# Mutating a helical minibinder against a t-SNARE coiled-coil protein

The surface covered by this 70-residue minibinder ran along the helices of a t-SNARE coiled-coil homology domain-containing protein from Adineta, where hydrophobic side chains lay among polar and charged ones. All structures and binding effects here were predicted, and none of the binders was made or tested.

Target sequence: MEDLIEDTRRREYEIQSHCNEARTIGMETLYSLSHQGEQLKNIKTGLTTVDATLIDTKQNINRLKGVTQRVVDSVRMKFHRKVFSKILLSSTKKQRLVSTSSPQTRSSSPKLIRHNIPSTMSFPDGPIDATLDDFNNAIQSLKGIALEINDQLTIQAETIKDIQGQINHSTMSIEQQNTEIRKIYS

Starting binder: PKSSPSARKNALELLEIVKSLPKTLAKLKDEAKDSDSDSSSSLYKSANKIFNRVIEEIFDFLDFREEIEK

Co-folded model of the target and the binder:
């Protein structure tokens, strides 16, 4: 009986250790996704500026079309290179977000655990095994991290779709305006 | 017994969330560009691996405790 109790505690300790590792890697993933999210937001803001620039007068539009096309091409290249290859590989050499990022950087702080779990946990008060309570808390922490990763992936997928649509729309507008201007200047 | 069913319920919820992560990542990759054949983040890959391993260990442990309590 005591051998079985000791074996049980050893297994629980090992699982807690692996839960802590999962939490660390999950938080690093969240920080990487949050950084990608800021890059995507900046790209989207830049594309809004491009669209506003396309409204100018015909003469200014000719000059801006040249600059605008270079910006759109640059954004497309950054998209291709950074979003697929490097942002998803965010730890390109040694960035594990261990160096300075707090786990309480806003994305980990939203308390998804609060949204889903705190009031609905139904474990009895005072189980004799306090390790089981710690175990449930570790599971809840991992749930929060996994939910936030999923939310970030979903939001970024939608943002990328919007950016690609905006790039395509801006490109078509430039081509249409070029055609119109060539007709005017015969 | 009450703690064990609660832990099992919580582990099932974690498993469902973790199962959805590859699907959501695939949606992100589709939206960004399909032509990158090999663009999985090493951090995401590591997180997915450790989460699934821990979930499996949790279920095995809960099954072990239930057998002892019989």

Each round mutated the best design so far, initially the starting binder.

1. Proline in place of Leu14, valine in place of Ile17, isoleucine in place of Phe51 and lysine in place of Glu57 gave a large predicted loss. Leu14, Ile17 and Phe51 had covered a stretch including target Leu142 and Ala146, while Glu57 had hydrogen-bonded to target His18. The mutant could not be placed reliably. Proline may have disrupted the first helix, but its effect was not isolated.

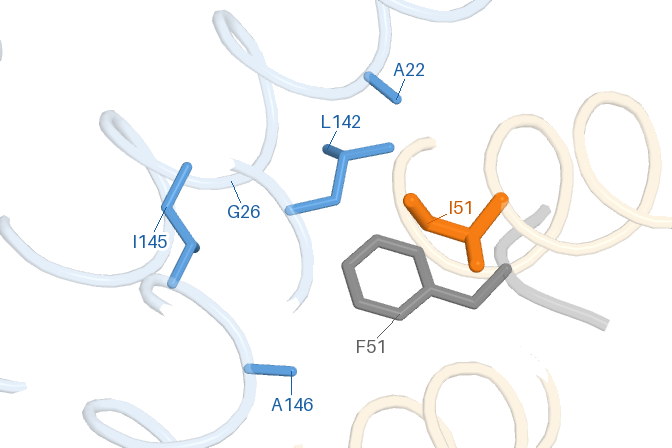
Isoleucine (orange) in place of Phe51 (gray), with target Ala22, Leu142, Ile145 and Ala146 in blue. The close-ups each come from a single predicted structure, whose polar contacts are dashed; some don't hold up in repeat predictions, and the text doesn't count them.

2. Tyrosine in place of Ala7, leucine in place of Ala32, lysine in place of Leu43 and tryptophan in place of Phe61 came out far behind in the prediction. Leu43 had rested against target Glu28 and Thr29, and Phe61 against a patch including target Ile15 and Phe135. Crowding by larger side chains was plausible, but no dependable complex emerged to show it.

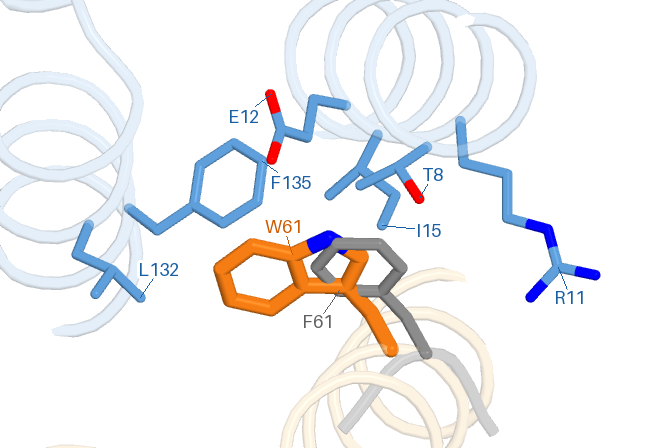
Tryptophan in place of Phe61, with target Arg11, Glu12, Ile15 and Phe135.

3. Phenylalanine in place of Leu28 was predicted to be neutral and was not kept. The ring retained leucine's contacts with target Gln156 and Ala157 and also reached target Leu153 and Ile160. Contacts elsewhere were both made and lost, so wider coverage alone brought no advantage.

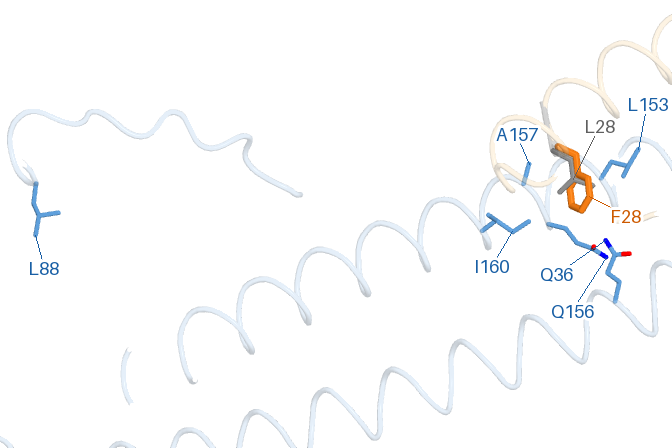
Phenylalanine in place of Leu28, with target Leu153, Gln156, Ala157 and Ile160.

4. Glycine in place of Lys33 was predicted to be beneficial and was carried forward. This lysine, in the loop between the binder's helices, had only grazed target Gln164, and glycine made no lasting contact. The contacts did not explain the gain, though glycine's flexible backbone may have eased the turn.

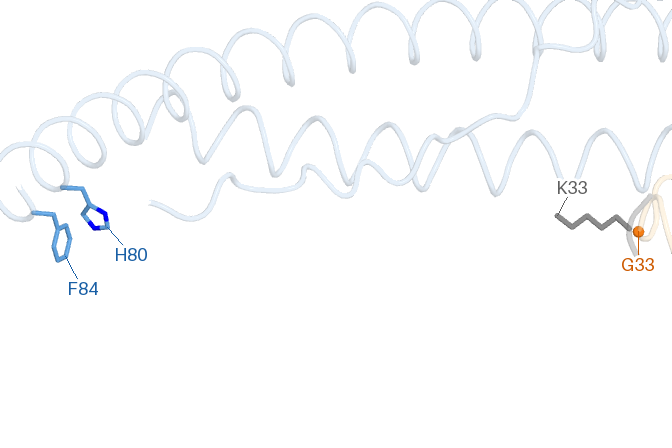
Glycine in place of Lys33, with target His80 and Phe84.

5. Arginine in place of Glu13 and phenylalanine in place of Leu43 made binding much less likely, by the model. Glu13 had formed a salt bridge with target Lys143, and Leu43 had contacted target Thr29. The mutant's position was uncertain. Reversing the charge could have turned attraction into repulsion, although the new ring may also have contributed.

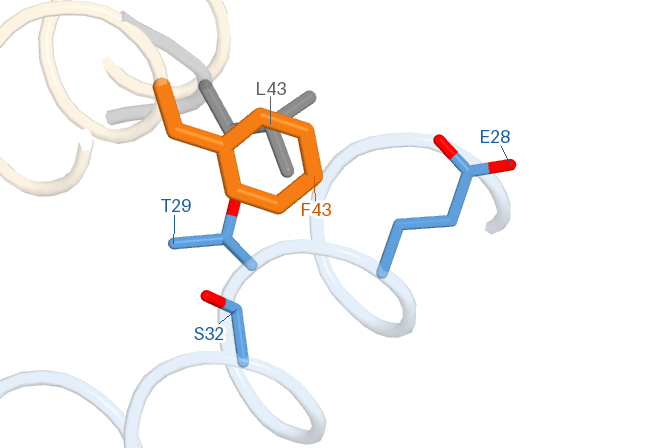
Phenylalanine in place of Leu43, with target Glu28, Thr29 and Ser32.

6. With methionine in place of Phe51 and threonine in place of Ile58, the design was predicted to bind more weakly. From the second helix, Phe51 had bridged target Ala22 and Gly26 on one side and Leu142, Ile145 and Ala146 on the other. Methionine kept only target Ile145, while position 58 shifted from target Ile139 to Phe135. Losing the broad ring was a plausible cause.

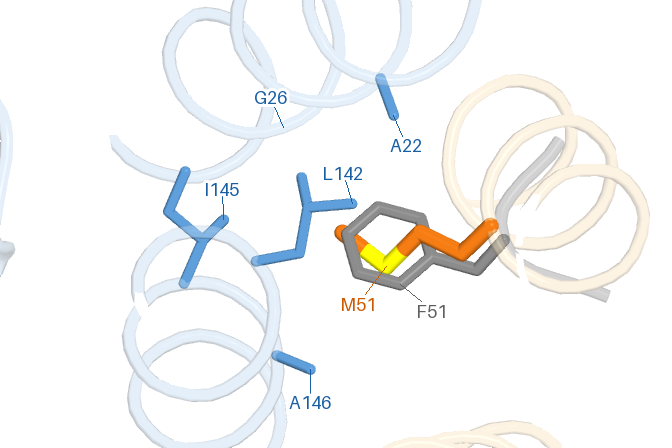
Methionine in place of Phe51, with target Ala22, Gly26, Leu142, Ile145 and Ala146.

7. Lysine in place of Ser3, serine in place of Ala32, alanine in place of Ile50 and tyrosine in place of Phe61 gave a predicted gain, and all were kept. Tyrosine preserved the ring's contacts with target Ile15 and Phe135 and added a hydrogen bond to target Glu12, apparently suiting this partly polar site. Ala50 retained only target Ala22, and Lys3 and Ser32 made glancing contacts. No single mutation could be credited.

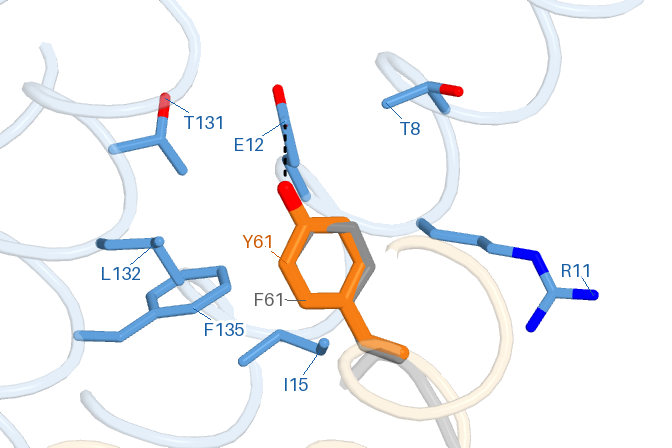
Tyrosine in place of Phe61, with the old binder overlaid on the new pose beside target Arg11, Glu12, Ile15 and Phe135.

8. Leucine in place of Ala7 and phenylalanine in place of Leu28 came out ahead in the prediction, and both were retained. Where alanine had scarcely reached, leucine lay against target Phe135 and Asn136. Phe28 again spanned target Leu153 to Ile160, and binder Tyr44 gained contacts. Since Phe28 had been neutral alone, Leu7 probably mattered more, although the surrounding design had changed since round 3.

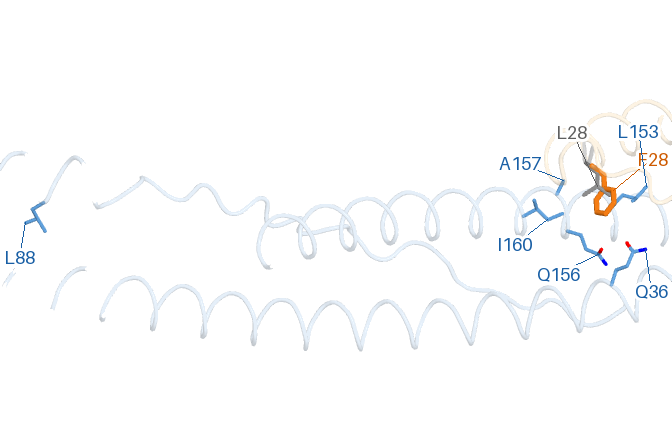
Phenylalanine in place of Leu28, beside target Leu153, Gln156, Ala157 and Ile160.

9. Glutamate in place of Ser6 left the prediction about level and was not adopted. The longer side chain lay against target Asn136, which serine had only brushed. Contact with this polar neighbor apparently added little.

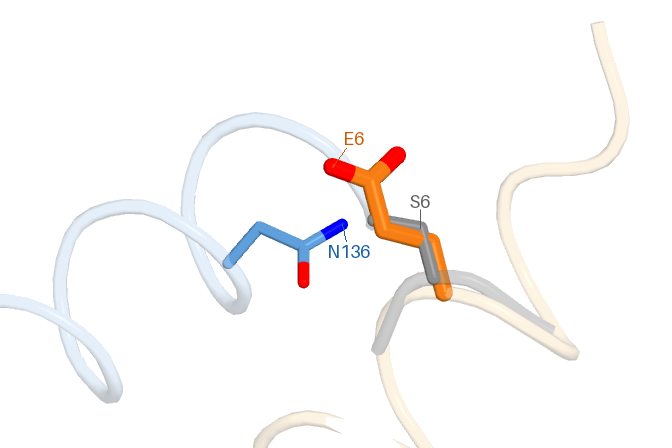
Glutamate in place of Ser6, with target Asn136.

10. Alanine in place of Ser4 and valine in place of Ile58 were predicted to be neutral together and were set aside. Position 4 stayed at the fringe of the interface. Valine, one carbon smaller than isoleucine, kept target Ile15 but lost target Phe135, suggesting that this contact was dispensable.

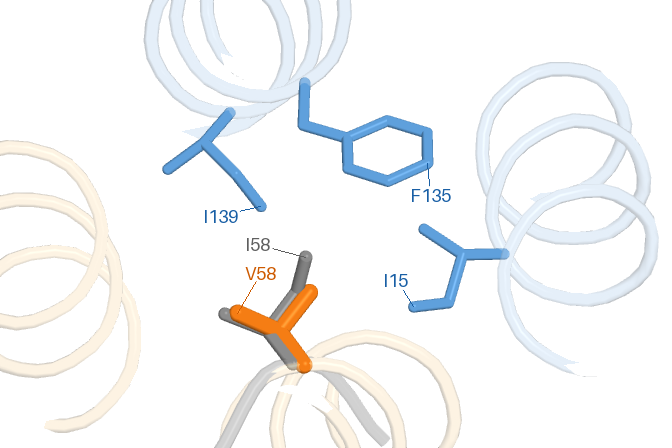
Valine in place of Ile58, with target Ile15, Phe135 and Ile139.

11. Histidine in place of Ser20 and methionine in place of Arg65 brought no clear predicted change and were not kept. Ser20's hydrogen bond to target Asn150 disappeared, as did Arg65's contact with target Ile128. Neither interaction therefore seemed essential.

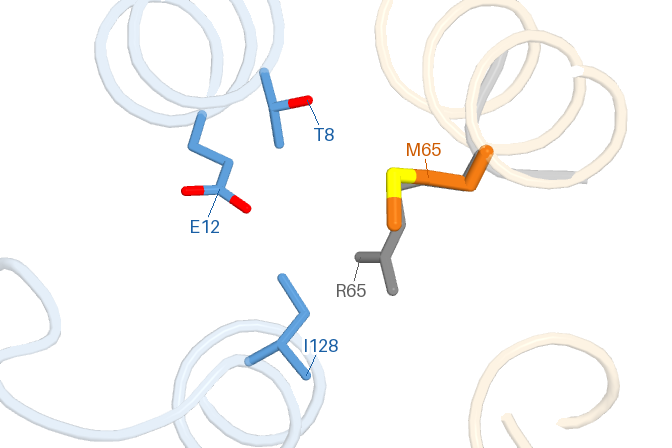
Methionine in place of Arg65, with target Thr8, Glu12 and Ile128.

12. Valine in place of Ser4 and glutamate in place of Asp60 came out about even in the prediction, so the best design so far stood. Before and after, these positions merely skimmed target Leu132 and Arg11, respectively. Even the longer acid formed no salt bridge with the arginine.

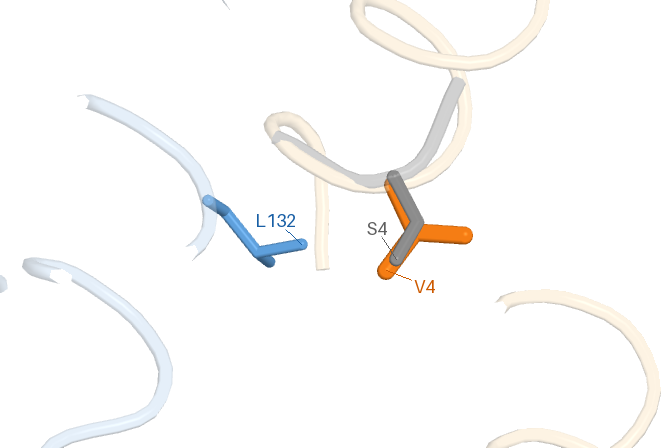
Valine in place of Ser4, with target Leu132.

13. Tyrosine in place of Leu7 and phenylalanine in place of Asn10 were predicted to be strongly deleterious together. Tyrosine hydrogen-bonded to the target backbone at Leu132 and Asp133 but left target Phe135. Phenylalanine could not reproduce Asn10's hydrogen bonds to target Asn136 and Gln140, and binder Lys3 lost a salt bridge to target Asp133. Two rings on neighboring helical turns may have fitted this polar patch poorly.

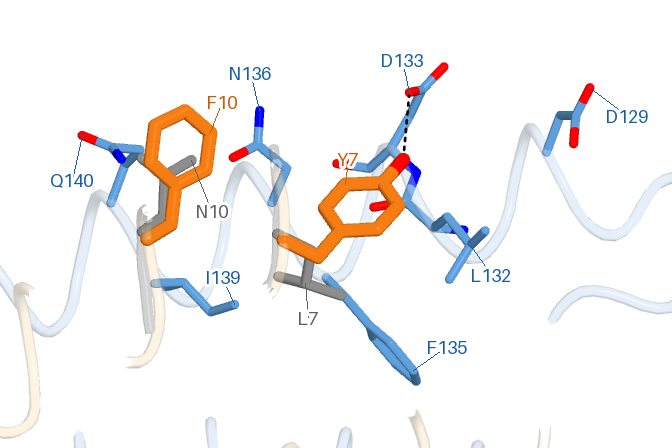
Tyrosine in place of Leu7 and phenylalanine in place of Asn10, with target Leu132, Asp133, Phe135, Asn136 and Gln140.

14. Phenylalanine in place of Leu43 and alanine in place of Ile58 gave a predicted loss. The ring gave up leucine's contact with target Glu28, while alanine was too short to reach target Ile15 or Phe135. Packing thinned at two sites along the second helix, and either could have been responsible.

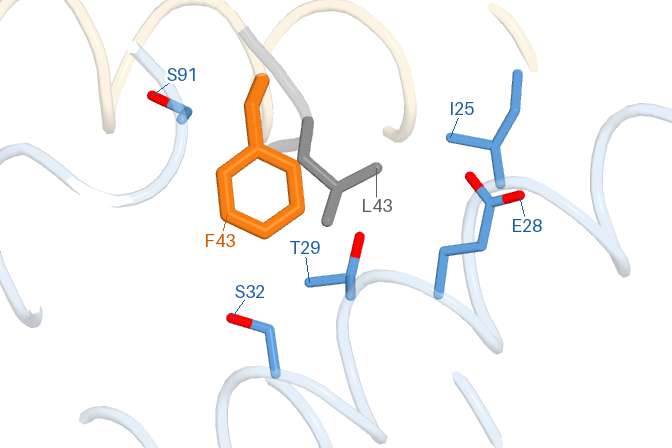
Phenylalanine in place of Leu43, with target Ile25, Glu28, Thr29 and Ser32.

15. With isoleucine in place of Pro22 and valine in place of Glu31, the binder was predicted to bind more tightly and became the best design so far. Valine kept target Ala157 and Lys161, added hydrophobic contact with target Ile160, and gained a backbone hydrogen bond to target Gln164. Position 22 made no steady contact in either form, but removing proline may have stabilized the first helix. The two effects were not separated.

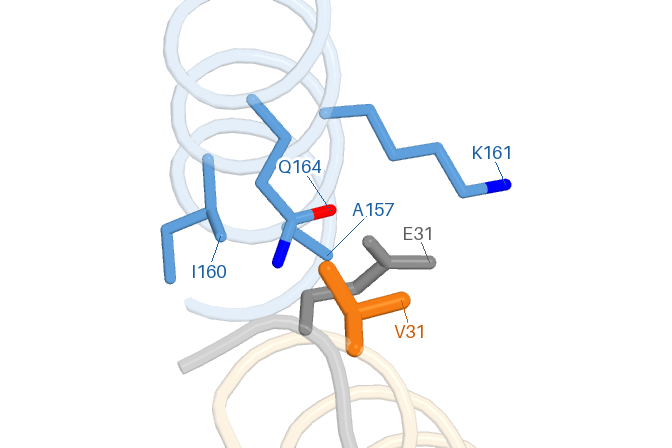
Valine in place of Glu31, with target Ala157, Ile160, Lys161 and Gln164.

16. Asparagine in place of both Ser32 and Ala47, aspartate in place of Glu57 and glutamine in place of Ile58 were jointly neutral in the prediction and were not retained. Asn32 remained peripheral, Asn47 reached target Ile25, and Asp57 preserved the hydrogen bond to target His18. Gln58 exchanged target Ile15 and Phe135 for Ile139, so a polar residue seemed tolerable there, at least in this combination.

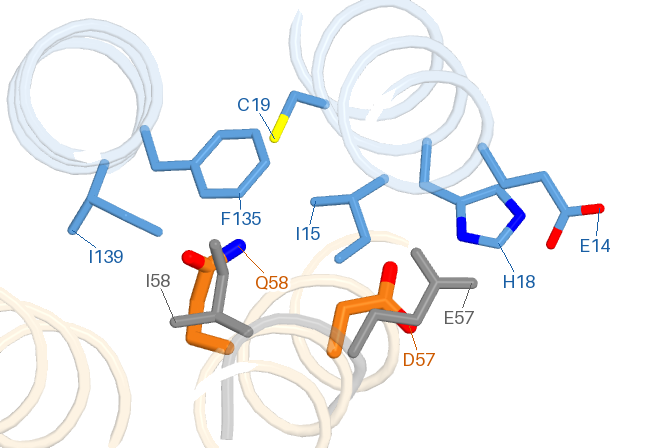
Aspartate in place of Glu57 and glutamine in place of Ile58, with target Ile15, His18, Phe135 and Ile139.

17. Isoleucine in place of Lys3 and proline in place of Leu25 made the design less likely to bind, by the model. Isoleucine could not keep the salt bridge to target Asp133, and proline lost the hydrophobic contact with target Leu153. Proline may also have distorted the first helix, since nearby binder Ser20 lost its hydrogen bond to target Asn150.

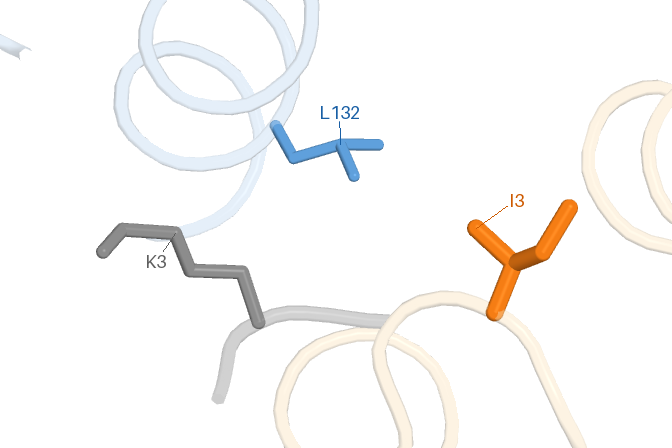
Isoleucine in place of Lys3, with the old binder overlaid on the new pose beside target Leu132.

The best design overall came from round 15 and finished far ahead of the starting binder in the prediction. Its new residues were Lys3, Leu7, Ile22, Phe28, Val31, Ser32, Gly33, Ala50 and Tyr61.

Final binder: PKKSPSLRKNALELLEIVKSLIKTLAKFKDVSGDSDSDSSSSLYKSANKAFNRVIEEIFDYLDFREEIEK

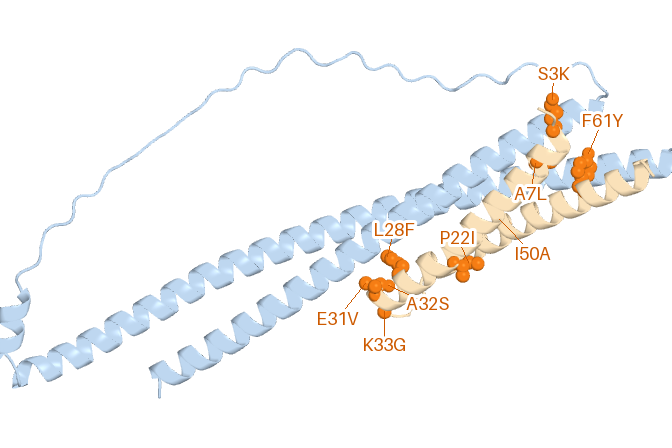
The final complex, with the target pale blue, the binder pale orange and the side chains that differ from the start as orange spheres.

Against this target, the predictions favored a long hydrophobic face on two helices. On the binder's first helix, aliphatic Leu7, Leu14, Ile17, Leu21, Leu25 and Val31, with aromatic Phe28, followed the target from Phe135 to Lys161. On the second, Phe51 and Tyr61 bridged target helices with their rings, supported by Leu43, Tyr44, Val54 and Phe64. Several of these positions were never varied, so their roles rested on modelled contacts alone.

The favored designs also matched the target's polar groups: a positive residue at binder position 3 for target Asp133, a negative one at 13 for target Lys143, an amide at 10 for target Asn136 and Gln140, and tyrosine at 61 for target Glu12. Glycine was favored at loop position 33. The predictions argued against proline within the first helix, aromatic rings at binder positions 7, 10 and 43, charge reversal at 13, loss of the ring at 51, and alanine or threonine at 58, though each of these warnings came from mutations made in combination.